# Mutating a nanobody against glucose-6-phosphate isomerase

Target, glucose-6-phosphate isomerase: MADSARRYGLDMAIHHQPLGFSYGEDVTGPMPEIRRLDQIRASLRDPHCDGPQEVYAIAMDVARMQDRETLQKRMLLFGVVTYAAGRLGEEPIRSQGHVHRISQHSGWSPPELYEIWQGSAIIYMQEYVEDDPGRCFAVIAGPGEKVLVPPGWGHATISANPEVPLTFGAWCDREYGFEYEAVRAHKGLAWYPLLQDKHVVWQHNPRYVPGRLQAVTPREYTEFGITPAPIYQQFIDDPARFQFISRPDKTAELWCNFHP

Starting nanobody, numbered sequentially along its chain: QVQLQESGGGLVQAGDSLRLSCTTSGSIFRAYTFGWFRQAPGEEREFGASISPRGRTKYADSVKGRFTISRDNAKNTVYLQMNSLKAEDTAVYYCAAIGFRWTTLEKEYHYWGQGTQVTVSS

All structures and outcomes here were computed rather than measured, and real binding may differ.

## R54I and T104L

The first candidate, R54I with T104L, was predicted to weaken binding. In CDR2, R54 had formed a salt bridge with target E127, despite lying near the target's positive R135, while T104 in CDR3 had no lasting contact. The mutant could not be placed reliably, so losing that bridge was only a possible cause.

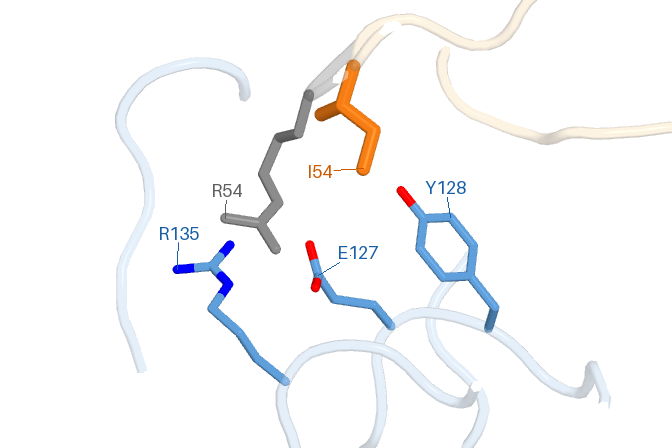
R54I near target E127, Y128 and R135, with the old side chain gray, the new one orange and target residues blue. Each close-up shows one of several predicted models, with close polar atoms joined by dashes; a bond that most other predictions lack is treated as absent in the text.

## I28L and R54F

Pairing I28L with R54F also came out behind in the prediction. I28 in CDR1 had rested against target A252 and E253, and phenylalanine at 54 could not offer E127 a charge. The pose was again uncertain, and the starting nanobody remained the baseline.

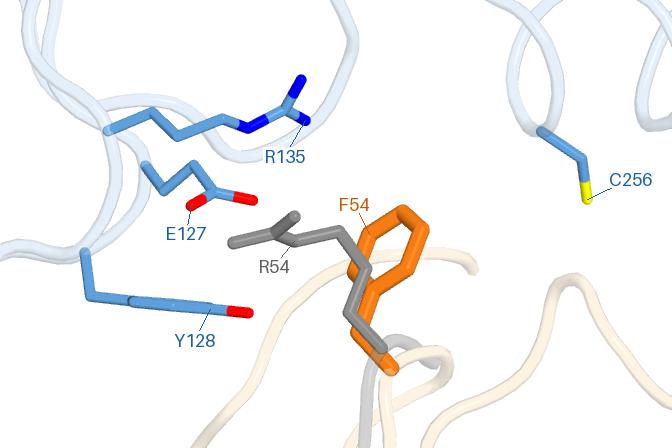
R54F with target E127, Y128, R135 and C256.

## F100M and E108D

With F100M and E108D, both in CDR3, the modelled interaction got stronger. Methionine kept phenylalanine's packing on target W108, P151 and W255, though not C256. E108 had only grazed target I102, whereas D108 sat near target E179. Those like charges would normally repel, but the binder's R101 and K107 both gained salt bridges to E179, which may have compensated. The pair became the baseline, with neither mutation separately credited.

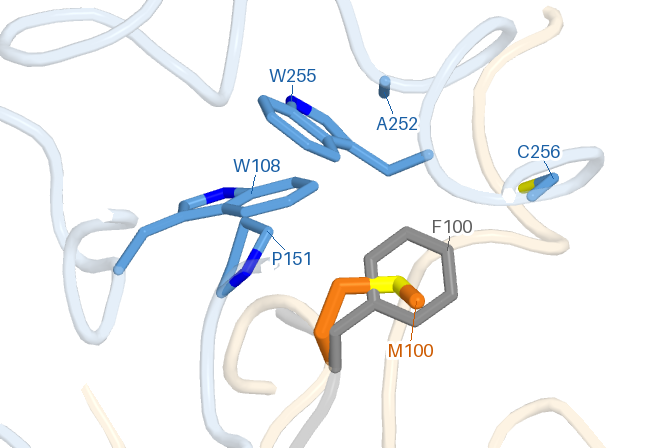
F100M among target W108, P151, A252, W255 and C256.

## G99R

G99R was predicted to destabilize the complex greatly, and no dependable pose emerged. This CDR3 glycine had lightly touched target G107, W108 and S109. Arginine probably lacked room there, or disturbed a loop shape that glycine allowed.

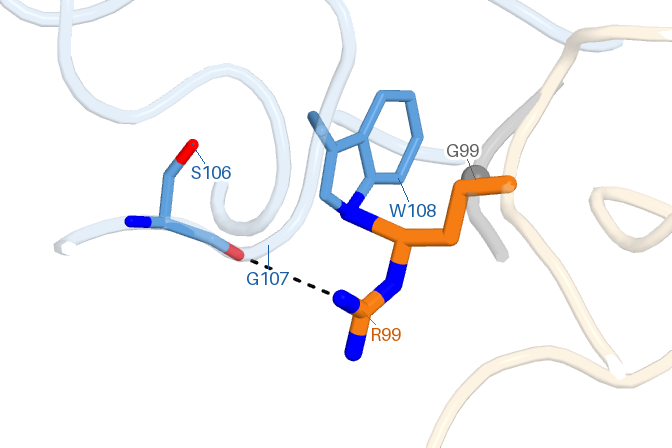
G99R beside target S106, G107 and W108.

## Y32Q and R54I

The candidate carrying Y32Q and R54I fell far behind in the prediction. Y32 in CDR1 had both packed against and hydrogen-bonded to target W108. Glutamine removed its aromatic ring, while isoleucine removed the charge facing target E127. Without a trustworthy pose, or either mutation alone, the two effects could not be separated.

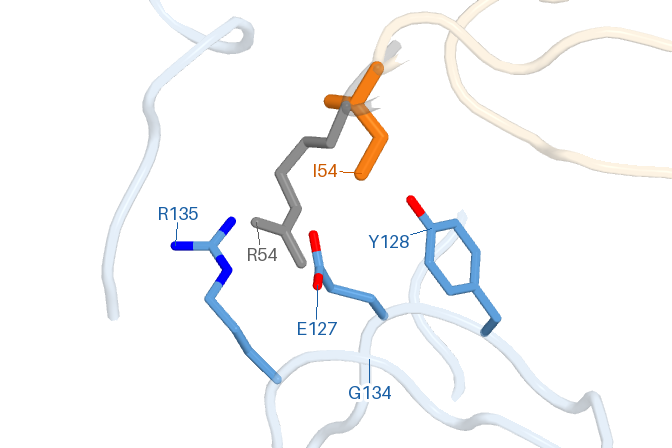
R54I with target E127, Y128, G134 and R135.

## H110T

H110T in CDR3 was predicted to strengthen binding. Histidine had leaned on target Q104 and G107. The smaller threonine kept the G107 contact and added a hydrogen bond to its backbone, suggesting a closer fit to this loop. Elsewhere, the binder lost R30's salt bridge to target E253, A31's packing on W108 and Y111's hydrogen bond to the S106 backbone. Even so, T110 joined the baseline.

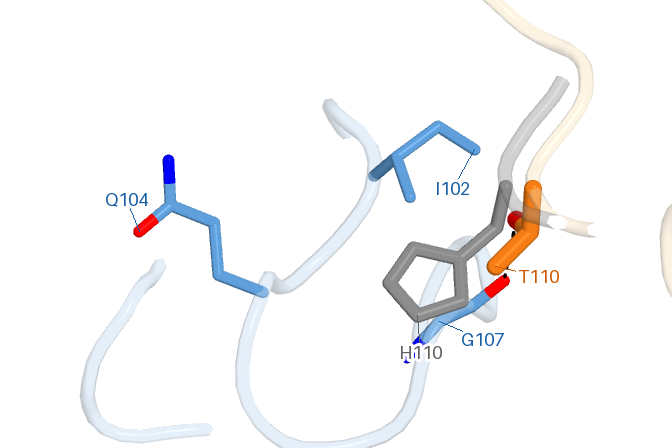
H110T near target I102, Q104 and G107.

## T103S

T103S left predicted binding essentially unchanged and was not kept. This CDR3 threonine had only brushed target E130, and serine made no consistent contact, so the methyl group apparently mattered little. The binder's I28 also lost touch with target E253.

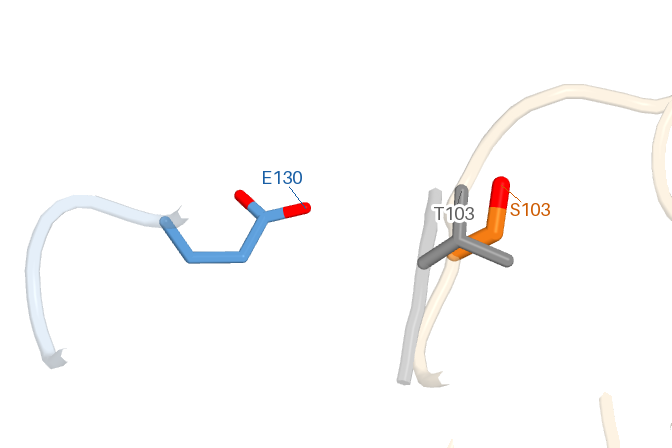
T103S beside target E130.

## D108Y

The D108Y candidate was predicted to bind more weakly. Tyrosine packed on target E179, removing the repulsion between two acids. However, binder K107 lost its salt bridge to E179, and R101 and T110 lost hydrogen bonds to the backbone of target H100 and G107. The bulky ring may have shifted CDR3, outweighing the contacts regained by the binder's R30 and A31.

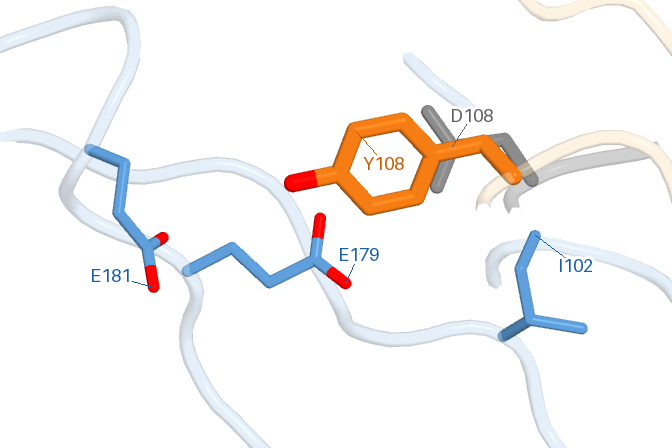
D108Y with target I102, E179 and E181.

## D108K

D108K likewise made the modelled interaction weaker. Lysine turned the repulsion into a salt bridge with target E179, and the binder's R30 and A31 again recovered contacts, but K107 lost its own bridge to E179. Trading one bridge for another did not fully explain the decline. Aspartate stayed, perhaps helping to organize the loop's positive side chains.

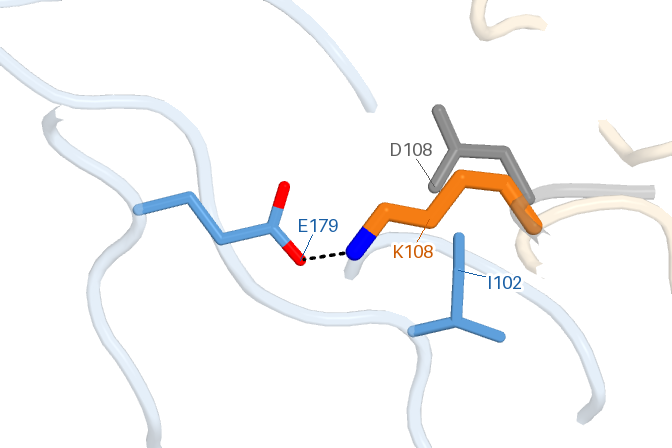
D108K near target I102 and E179.

## A31L and S52L

Together, A31L and S52L were predicted to weaken binding sharply. In CDR1, L31 extended alanine's contact with target A252 to W255 and C256. In CDR2, L52 still packed on target Y128 but lacked serine's hydrogen bond to it. Binder R101 and Y111 gained contacts, while R54 and K107 lost some. The added bulk did not appear to make up for the lost polar interactions.

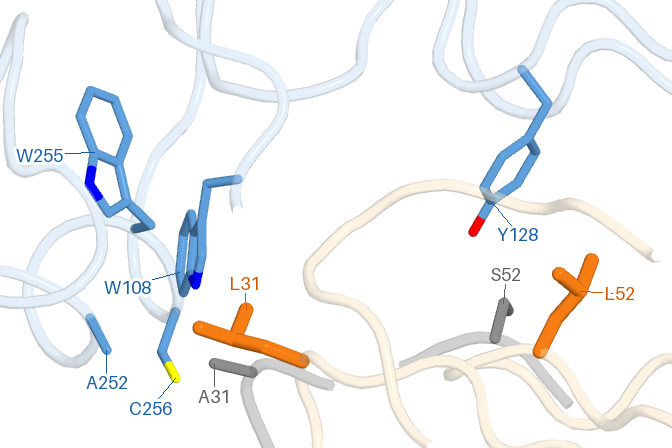
A31L and S52L with target W108, Y128, A252, W255 and C256.

## I98V, W102L and L105K

Three CDR3 mutations, I98V, W102L and L105K, came out ahead in the prediction. Valine preserved the packing on target I102, and L102 kept tryptophan's contact with Y128 while giving up E130. L105 had made no regular contact, but lysine reached target E181 to form a salt bridge.

Binder R56 gained packing on target Y128 and a hydrogen bond to the D132 backbone, A31 returned to W108, and K107 lost its bridge to E179. The new charge pair was a plausible contributor, though never tested alone. All three mutations entered the baseline.

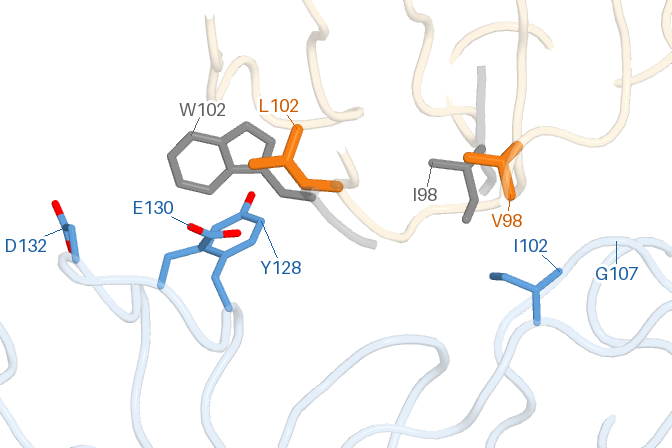
W102L and I98V with target I102, G107, Y128, E130 and D132.

## I28T, R101Y and T110H

Combining I28T, R101Y and T110H made no clear difference in the prediction. T28 still touched target A252 and E253, and H110 regained Q104. Binder R101 had packed on target V99, I102, S109 and G152, hydrogen-bonded to the H100 backbone and paired with E179. Tyrosine kept only the V99 and I102 contacts. Binder D108 no longer lay near E179, which may have offset some of these losses. The baseline stood.

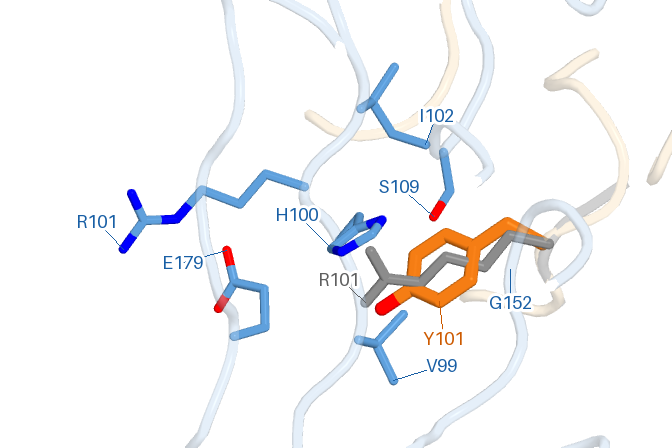
R101Y among target V99, H100, R101, I102, S109, G152 and E179.

## S52L

On its own, S52L was predicted to destabilize the complex. Leucine again touched target Y128 without the hydrogen bond. Binder L102 gained packing on target E130, but R54, K58 and M100 lost packing on R135, E130 and P151, respectively. Serine's small size and hydroxyl both seemed to suit this spot.

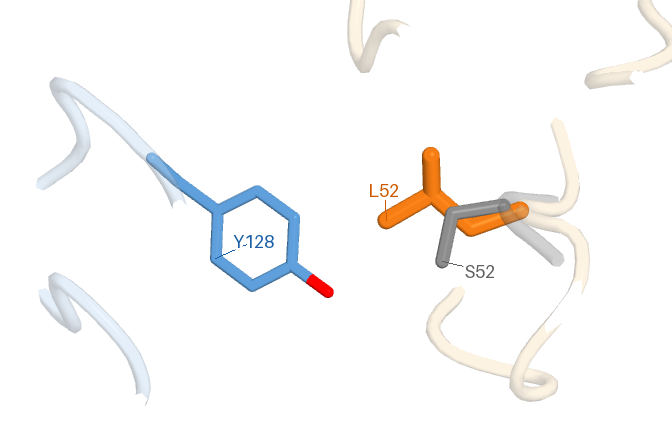
S52L against target Y128.

## R56S, R101Q and D108T

The modelled interaction got weaker with R56S, R101Q and D108T. In CDR2, S56 still touched target Y128 but lost all of arginine's interactions with D132. Q101 retained only target G152, while T108 kept aspartate's packing on I102 without its repulsion from E179. Binder K58 and V98 also lost packing. Removing two salt bridges and two backbone hydrogen bonds probably cost more than relieving the repulsion returned.

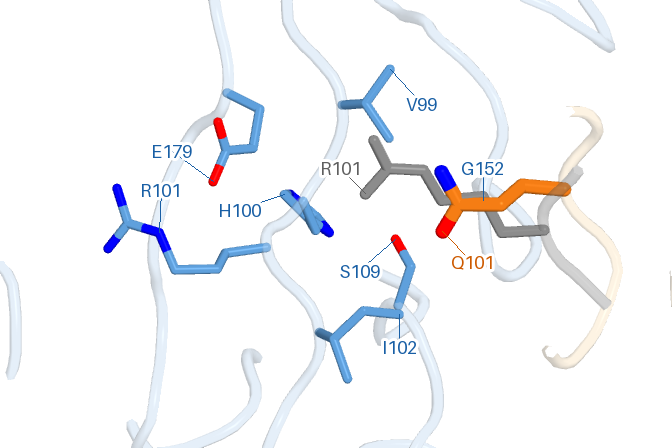
R101Q with target V99, H100, R101, I102, S109, G152 and E179.

## A31S and S52R

With A31S and S52R, the nanobody was predicted to bind far more weakly. S31 kept alanine's contacts and added a hydrogen bond to the backbone of target A252. R52 gained a salt bridge to target E130 but lost the hydrogen bond to Y128. Binder R54, K58 and M100 shed the same packing as with S52L, suggesting that a large residue at 52 displaced the interface.

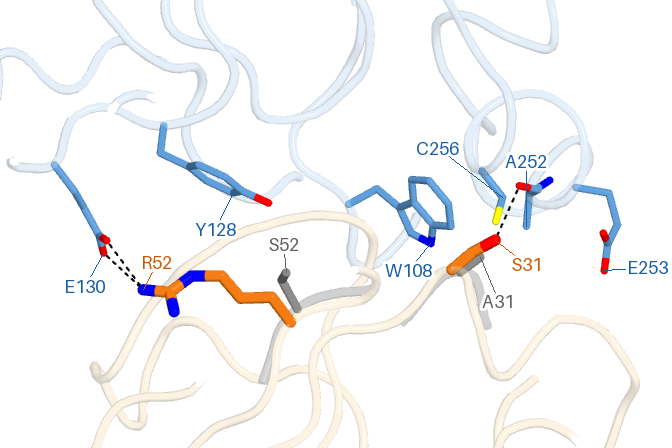
A31S and S52R with target W108, Y128, E130, A252, E253 and C256.

## S52N, G99R and T110S

S52N, G99R and T110S came out far behind in the prediction, with no reliable pose. In the baseline, S52 had hydrogen-bonded to target Y128, G99 had made a backbone-to-backbone hydrogen bond with G107, and T110 had packed on G107. G99R was the likeliest cause, given its earlier result alone.

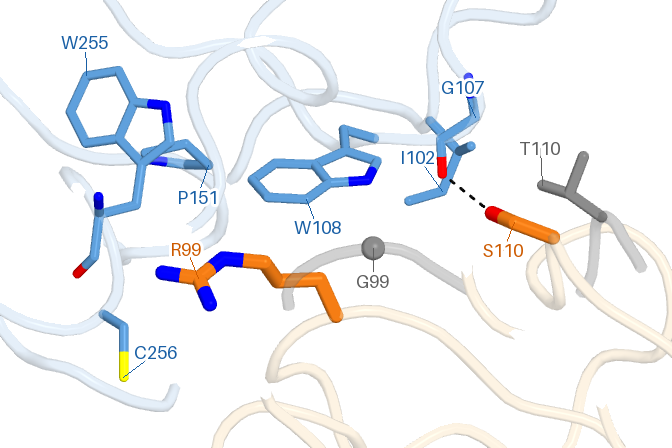
G99R and T110S with target I102, G107, W108, P151, W255 and C256.

## The resulting nanobody

The best design carried I98V, F100M, W102L, L105K, E108D and H110T, all in CDR3. It was predicted to bind far more tightly than the start, with a confidently modelled interface.

Its sequence: QVQLQESGGGLVQAGDSLRLSCTTSGSIFRAYTFGWFRQAPGEEREFGASISPRGRTKYADSVKGRFTISRDNAKNTVYLQMNSLKAEDTAVYYCAAVGMRLTTKEKDYTYWGQGTQVTVSS

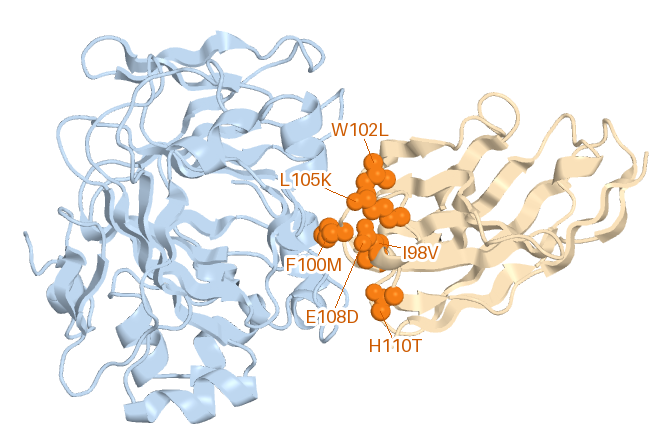
The final complex, with the target pale blue, the binder pale orange and the mutated side chains as orange spheres.

## What the predictions favored

The predictions favored hydrophobic packing around target W108, supplied by binder Y32 and M100, and around target I102 and Y128, supplied by V98 and L102. The better designs also faced the target's acids with positive side chains: R54 to E127, R56 to D132, K58 to E130, R101 to E179 and K105 to E181. These pairs were not tested individually, and tyrosine at 101 was tolerated in one combination.

The clearest preferences were for small binder residues: serine at 52 to hydrogen-bond with target Y128, glycine at 99 and threonine at 110 beside target G107, and aspartate at 108 despite the nearby E179. The predictions argued against bulk at 52, 99 or 108, and against hydrophobic replacements for R54, although those always came with another mutation. A new salt bridge did not guarantee a predicted gain when neighboring contacts were lost.